A nanobody on the alkaline shock family protein YloU from Micrococcales

We start with the surface the binder covers. It is a patch of the target where two helices, a strand and the loops between them come together: mostly small, greasy side chains, with acids and arginines around them. The target may be one domain of a larger protein. Everything here about structure and binding comes out of a prediction model; these are sensible estimates, and nobody has measured them.

Target, YloU: MATTGKDPPLEVTEADTVAAAVLGCAGVARMHAGGIPPVATYLPGRRVAGVRLTDSAIEVAVVARPGVRVPTLDTEVRAALAPLARGRAVDVHVADIDMEG

Starting nanobody: QVQLQESGGGLVQAGGSLRLSCAASGRIFDILAMGWYRQAPGKERELVATIFVNGETIYADSVRGRFTIARDNAKNTVYLQMNSLNPEDTAVYYCNAIESDSDPDGYRAYWGQGTQVTVSS

Predicted complex (target, then binder):
């Protein structure tokens, strides 16, 4: 059973929208949560791992599926984010490769 | 784990309509968004439509005004109403669900197996 409408709606941000678009790419296993400094958007009580938004850029960090070539994944992610970019640069970081499947 | 089951695909004449369904089951309380993607032979998988838990929707420009995504929370099901279909809409359509929970490894997507839509001229 999904939400029944009794709970307050989750506030959906642009960062959530970007993460959803990236996760729509077949070669992406998940958003990457690490790094120094981490790529993330911080929100009240939660964060969106792997997404940083500025006025001039969308930065994403991803974990690739096994066997995916990095240039192919880079192209796929940039294509997925193009409709959302609105004149911003898109910076794609393939931070890790998923070994656990 | 979230399991997704698509249905509603098939063969339709140009100008016709189809309605795709995607039923979600399993651990569904952390789902942020559900959506439809499509992949035509020789092309990359592309977004068709996404509906977020708060009801907001996103459509690809190529389907805006022709396709409508909707969610039935009572049935844990999302629908894609596809009107004014043309041969360029021919593809395998995949449902996905985006989990937003505090997974220490980040957000994950779950995918259905896909349903074929074929639009003949």
């Amino acid at each position: 059973m999904a939400t029944t409408g009794k709970d307050p709606p989750l506030e959906v941000t642009e960062a959530d929208t970007v993460a959803a678009a990236v996760l729509g790419c077949a070669g992406v296993a998940r958003m990457h949560a690490g790094g120094i400094p981490p790529v993330a958007t911080y929100l009240p009580g939660r964060r969106v791992a792997g997404v940083r938004l500025t006025d001039s850029a969308i930065e994403v960090a991803v974990v690739a599926r096994p066997g995916v070539r990095v240039p192919t994944l880079d192209t796929e992610v940039r294509a997925a984010l193009a409709p959302l970019a609105r004149g911003r640069a898109v910076d794609v970081h393939v931070a890790d490769i998923d070994m656990e499947g | 784990q979230v399991q997704l089951q698509e249905s509603g695909g098939g063969l339709v004449q140009a100008g016709g309509s189809l309605r795709l369904s995607c039923a979600a089951s399993g651990r569904i309380f952390d789902i942020l968004a559900m959506g439809w993607y499509r992949q035509a032979p020789g092309k990359e998988r592309e977004l068709v439509a996404t509906i977020f838990v708060n009801g907001e929707t996103i459509y690809a420009d190529s389907v805006r005004g022709r396709f409508t995504i909707a969610r039935d929370n009572a049935k844990n099901t999302v629908y894609l109403q596809m009107n004014s279909l043309n041969p360029e809409d021919t593809a395998v359509y995949y449902c996905n669900a985006i989990e937003s929970d505090s997974d220490p490894d980040g957000y994950r997507a779950y995918w259905g197996q896909g349903t074929q839509v074929t639009v003949s001229s």

Numbering simply runs along each chain, not by an antibody scheme. The target's greasy center is A19, A20 and L23 on a helix, with L10 and V12 in a loop beside it. D16 and T17 sit on the helix too, and R46, R47 and V48 on the strand.

The starting binder reaches this patch with all three of its variable loops. F52 in CDR2 lies on V12, T17 and A20. I98 in CDR3 sits against A20 and L23. Y107, also in CDR3, hydrogen-bonds to D16 and R46 and covers A19, L23 and V48. L32 in CDR1 rests on D16. At each step, edits are made to the best design so far, which I call the reference.

Our opening step pairs I58H in CDR2 with A109W at the end of CDR3. The old I58 only grazes the target's T17, and A109 only grazes L23. The edited design is a much poorer predicted binder, so the reference stays. The model finds no trustworthy placement for it, leaving no new contacts to read. A bulky tryptophan may simply be too large beside L23, though the pair can't be separated.

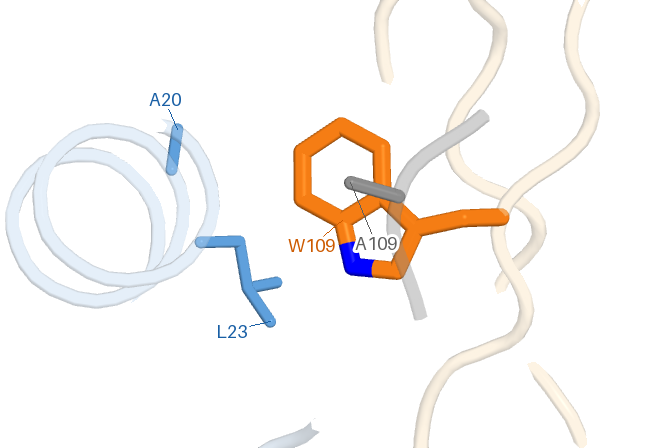
A109W near the target's A20 and L23, with the old side chain in gray, the new one in orange and the target's residues in blue. The close-ups each come from a single predicted structure, whose polar contacts are dashed; the discussion ignores those that don't recur across predictions.

Next come G106A and A109L, both in CDR3. G106 brushes the target's M31, A33 and A49, while A109 again grazes L23. This design is a poorer predicted binder, and the reference is kept. A106 has no steady contact, and L109 touches L23 no more firmly than alanine did. The binder also shifts: I98 lets go of L23 and Y107 loses its hydrogen bond to R46. Those losses probably matter more than the new contacts of P104 with R47 and D105 with A33.

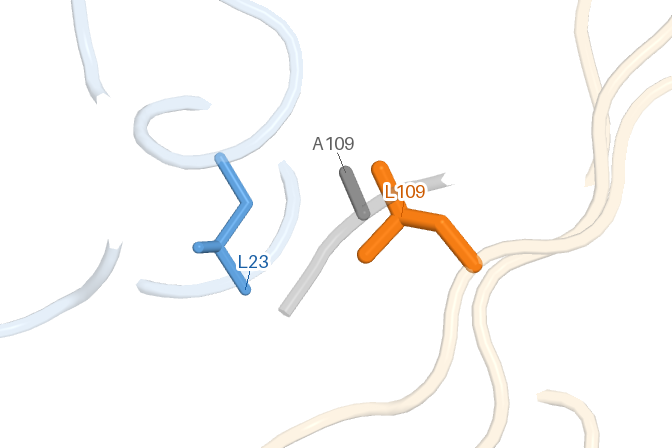
A109L beside the target's L23.

Now D30R in CDR1 together with Y107L in CDR3. D30 touches nothing steadily, whereas Y107 has the broad set of contacts we just met, plus a backbone-to-backbone hydrogen bond with the target's M31. The result is a better predicted binder, and it becomes the reference. Yet R30 still has no steady contact, and L107 keeps only M31, giving up the side-chain hydrogen bonds. The contacts don't explain the gain, and we can't say which edit brings it.

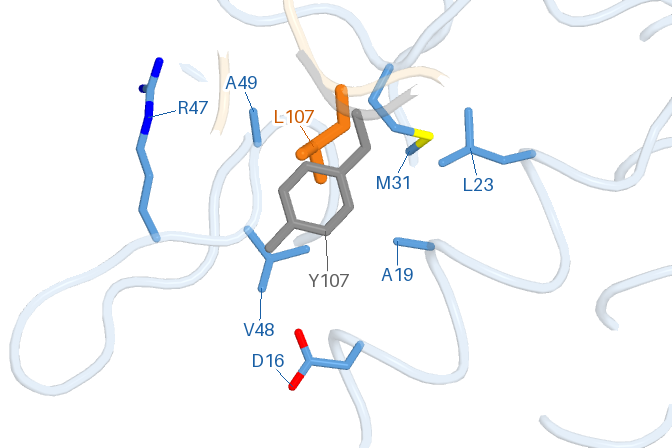
Y107L with the target's D16, A19, L23, M31, R47, V48 and A49.

Staying in CDR3, take L107T with R108H. L107 rests on M31, and R108 lies against the target's R30, one positive charge facing another. Predicted binding comes out about level, so the reference doesn't move. T107 keeps both the backbone bond and the contact with M31, and H108 still lies on R30. With the contacts this well preserved, a level result is no surprise.

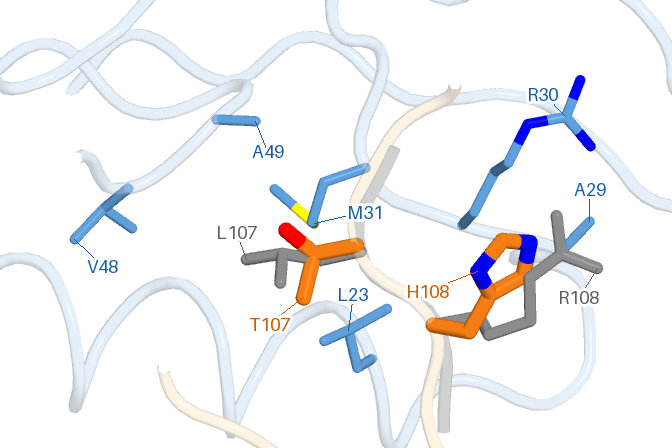
L107T and R108H with the target's L23, A29, R30, M31, V48 and A49.

I98T and G106F follow, again in CDR3. I98 sits on A20 and L23; G106 grazes M31 and A33. Together they give a much poorer predicted binder, and the reference holds. T98 now merely grazes A20 and L23, probably because threonine is smaller and more polar than isoleucine. F106 does reach A33, and D105 forms a salt bridge with R47, but the pose shifts, V53 leaves L10 and L107 leaves M31.

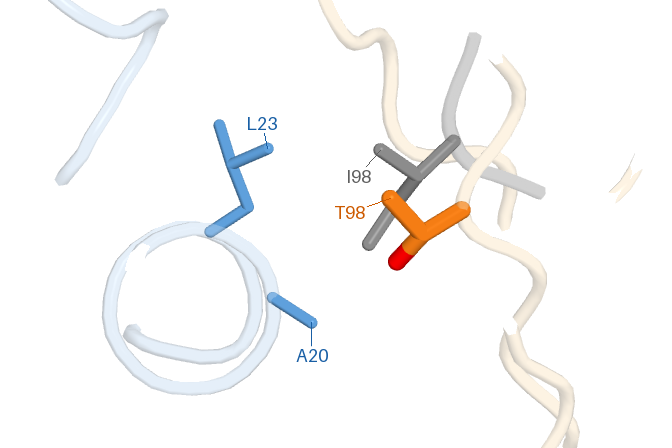
I98T with the target's A20 and L23.

Back to positions 107 and 108, this time as L107F and R108L. The old residues are the ones just described, on M31 and R30. This pair makes a much poorer predicted binder; the reference is unchanged. The model settles on no reliable pose, so the contacts offer no explanation, and the blame can't be divided between the two edits.

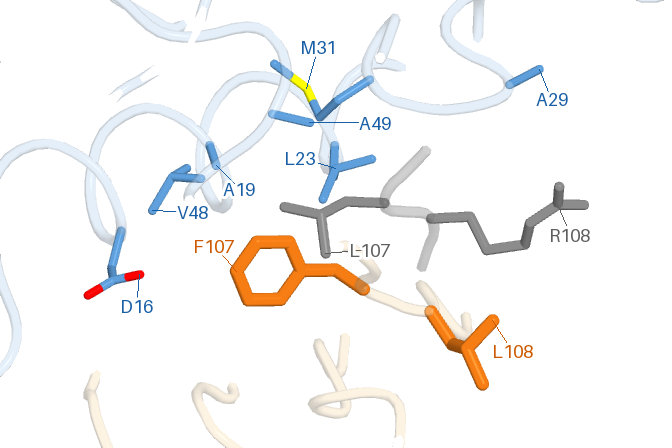
L107F and R108L with the target's D16, A19, L23, A29, M31, V48 and A49.

Over to CDR2 for V53R and N54D. V53 lies on the target's L10 and N54 on V12. The edited design is a better predicted binder and takes over as the reference. R53 and D54 keep those same neighbors, while the pose around them moves. R45 in the framework now hydrogen-bonds to the backbone of G24, S100 reaches L10, and R108 is no longer close to R30. Relief of that like-charge contact may help, but the two edits remain unseparated.

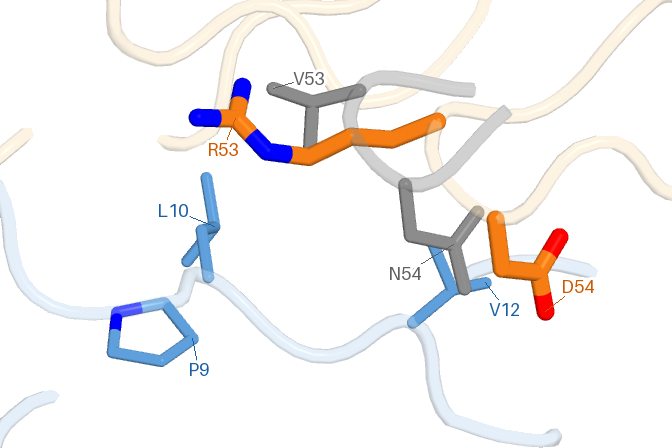
V53R and N54D with the target's P9, L10 and V12.

In CDR3, I98L is joined by D105L. I98 covers A20 and L23, and D105 grazes R47 and A49. What comes out is a much poorer predicted binder, and the reference stays put. L98 keeps A20 but loses L23, L105 has no steady contact, and L107 comes away from A19. Leucine is as greasy as isoleucine, so the branching of the side chain may count here; removing an acid near R47 may also hurt.

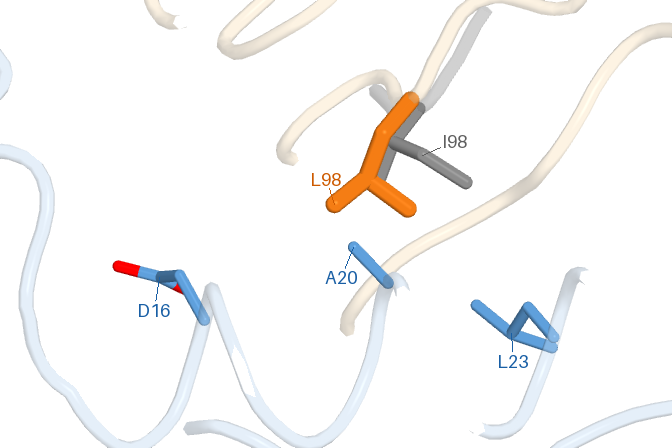
I98L with the target's D16, A20 and L23.

Two more CDR3 edits, S102P and P104G. S102 has no steady contact, and P104 offers only a backbone hydrogen bond to R47. With both in place we have a better predicted binder, which becomes the reference. Neither new residue touches the target steadily, and the P104 bond is gone. What appears instead is a salt bridge from D105 to R47, a pairing of opposite charges that plausibly accounts for the gain.

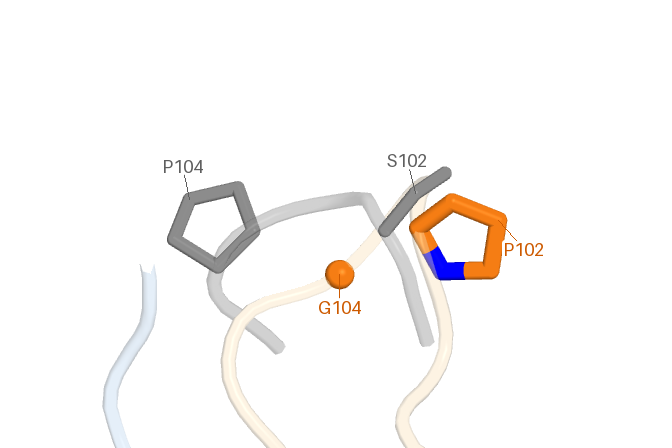
P104G and S102P, with the old binder laid onto the new pose and no target residue close enough to be drawn.

F52H in CDR2 is next, along with A109K in CDR3. F52 is spread over V12, T17 and A20; A109 grazes L23. The pair is a much poorer predicted binder, and the reference remains. No dependable pose emerges. Both edits bring polar or charged groups to a greasy surface, which is a likely reason.

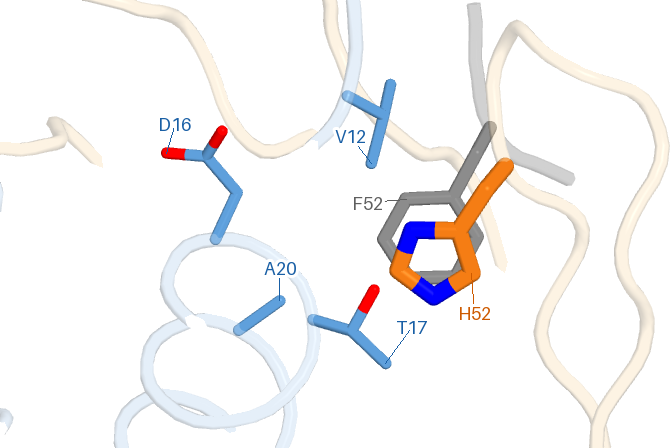
F52H with the target's V12, D16, T17 and A20.

F52 changes again, now as F52L, with F29Y in CDR1. F29 only skims the target's L10. Once more this is a much poorer predicted binder, the reference is retained, and the pose can't be trusted. Leucine is greasy but lacks the flat ring of phenylalanine, so the ring may matter at 52. The tyrosine's share is unknown.

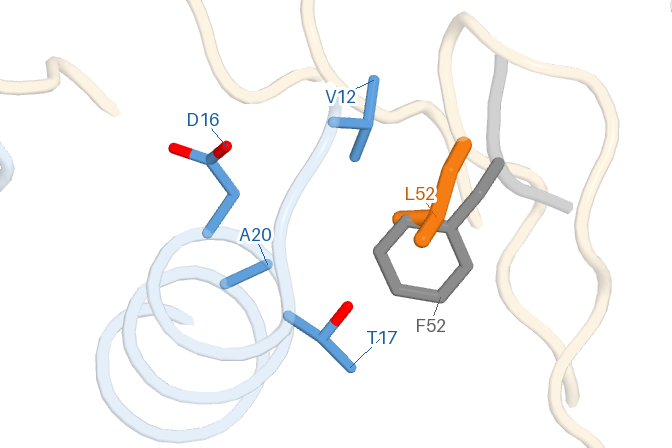
F52L with the target's V12, D16, T17 and A20.

F29Y returns, paired with I98T. The old contacts are F29 on L10, lightly, and I98 on A20 and L23. The design is a poorer predicted binder, and the reference carries on. Y29 loses its touch on L10, T98 keeps A20 but not L23, and R53 gives up a hydrogen bond to the backbone of L10. A new backbone bond from G106 to R47 and closer contact of A109 with L23 evidently don't make up for this.

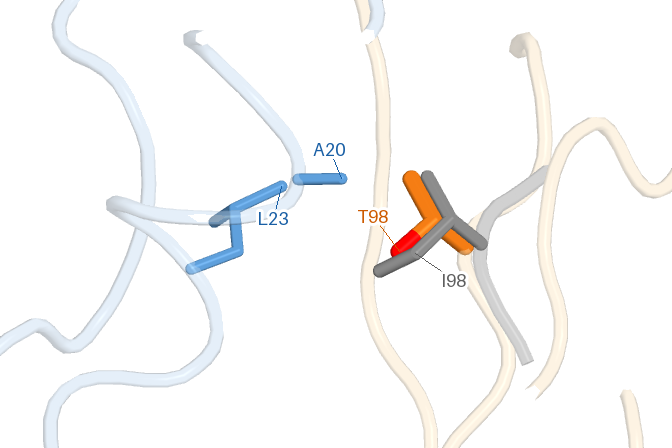
I98T with the target's A20 and L23.

Here L32R in CDR1 accompanies F52L. In the reference, L32 rests on both L10 and D16, and F52 holds its usual three neighbors. The outcome is a much poorer predicted binder, with the reference left as it was. The model again gives no firm pose. Arginine could pair with D16, but it also puts a charge beside greasy L10, and F52L may do harm of its own.

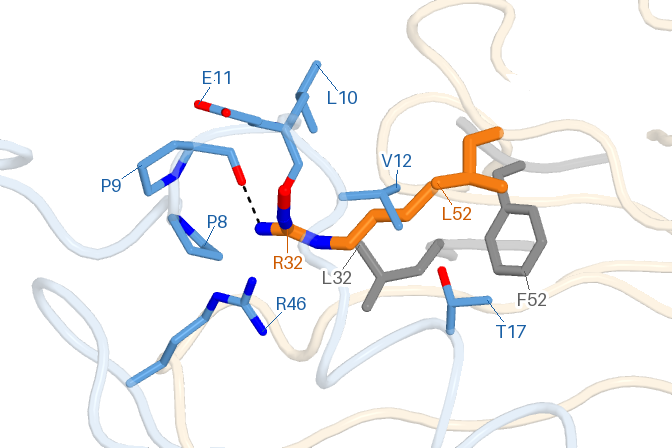
L32R and F52L with the target's P8, P9, L10, E11, V12, T17 and R46.

CDR1 alone changes in F29W with L32F. F29 skims L10, and L32 covers L10 and D16. The pair is a much poorer predicted binder, so the reference is not replaced. F32 actually touches more, adding V12, but W29 moves to graze D7. R30 leaves L10, and R45 and R53 lose their hydrogen bonds to the backbones of G24 and L10. Extra aromatic bulk probably pushes the binder out of place.

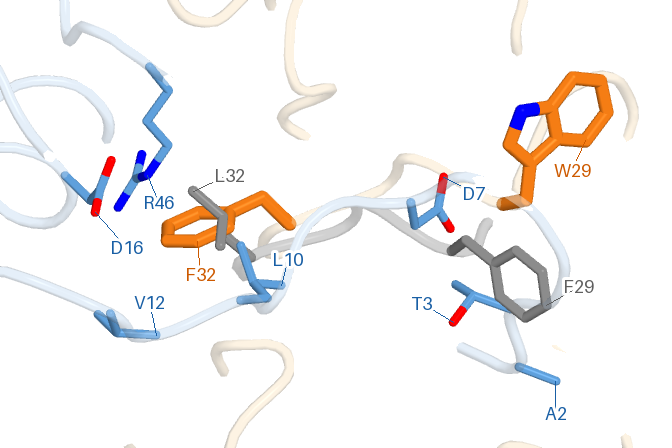
L32F and F29W with the target's A2, T3, D7, L10, V12, D16 and R46.

G106L and L107V sit side by side in CDR3. G106 grazes R47 and A49; L107 now lies on D16 and A19. They yield a much poorer predicted binder, and the reference stands. L106 only brushes R30, V107 turns to M31, and L32 leaves D16. The bonds from R45 and R53 disappear as well. A large side chain in place of glycine may force the shift.

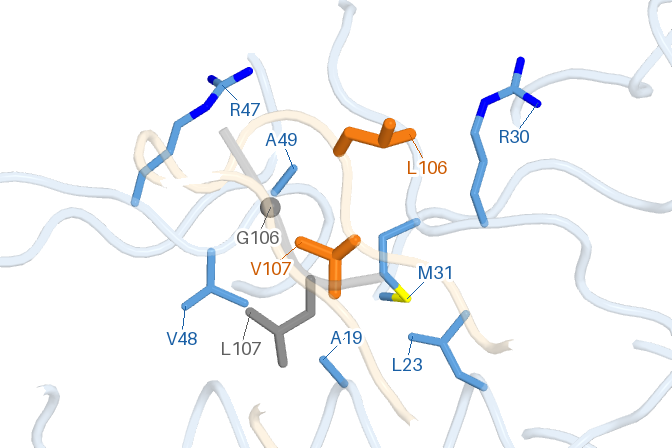
L107V and G106L with the target's A19, L23, R30, M31, R47, V48 and A49.

And then F29L in CDR1 with R53K in CDR2. F29 skims L10, while R53 lies on L10 and hydrogen-bonds to its backbone. The two designs are about equal as predicted binders, and the reference is kept. L29 still skims L10, and K53 still lies on it, without the hydrogen bond. Lysine keeps the length and positive charge, which may be enough.

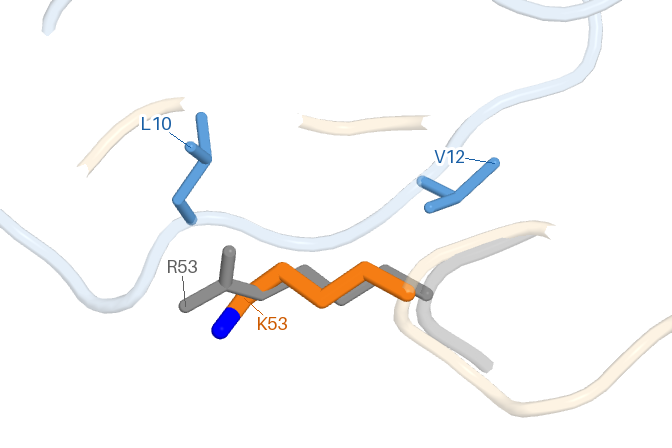
R53K with the target's L10 and V12.

That leaves the reference from the S102P and P104G step as the overall best, a far better predicted binder than the start, with a confidently modelled interface. It carries D30R, V53R, N54D, S102P, P104G and Y107L.

Final nanobody: QVQLQESGGGLVQAGGSLRLSCAASGRIFRILAMGWYRQAPGKERELVATIFRDGETIYADSVRGRFTIARDNAKNTVYLQMNSLNPEDTAVYYCNAIESDPDGDGLRAYWGQGTQVTVSS

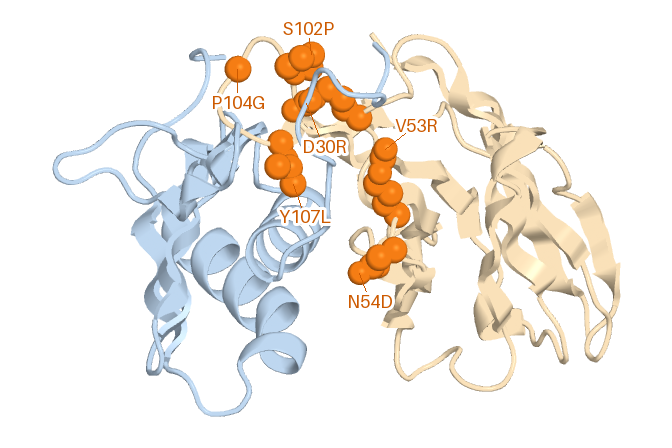
The whole final complex, with the target in pale blue, the binder in pale orange and the side chains that differ from the start as orange spheres.

So what does this target want from a binder? The predictions favor a greasy core. Keep phenylalanine at 52 over V12, T17 and A20, and isoleucine at 98 over A20 and L23; every replacement there comes out poorer, though always with a partner edit. Leucine at 32 suits L10 and D16 better than the designs with arginine or phenylalanine.

Around that core, charge helps in places. A long, positive side chain at 53 suits L10, and an acid at 105 suits R47. Position 107 accepts leucine, and threonine looks level, while the designs with phenylalanine or valine fare badly.

What to avoid is bulk in tight spots. Glycine at 106 and alanine at 109 are best left small, since every design that changes them is predicted to be poorer. Position 29 seems to tolerate leucine, but not clearly tyrosine or tryptophan. As most edits came in pairs, treat these as leanings to test one residue at a time.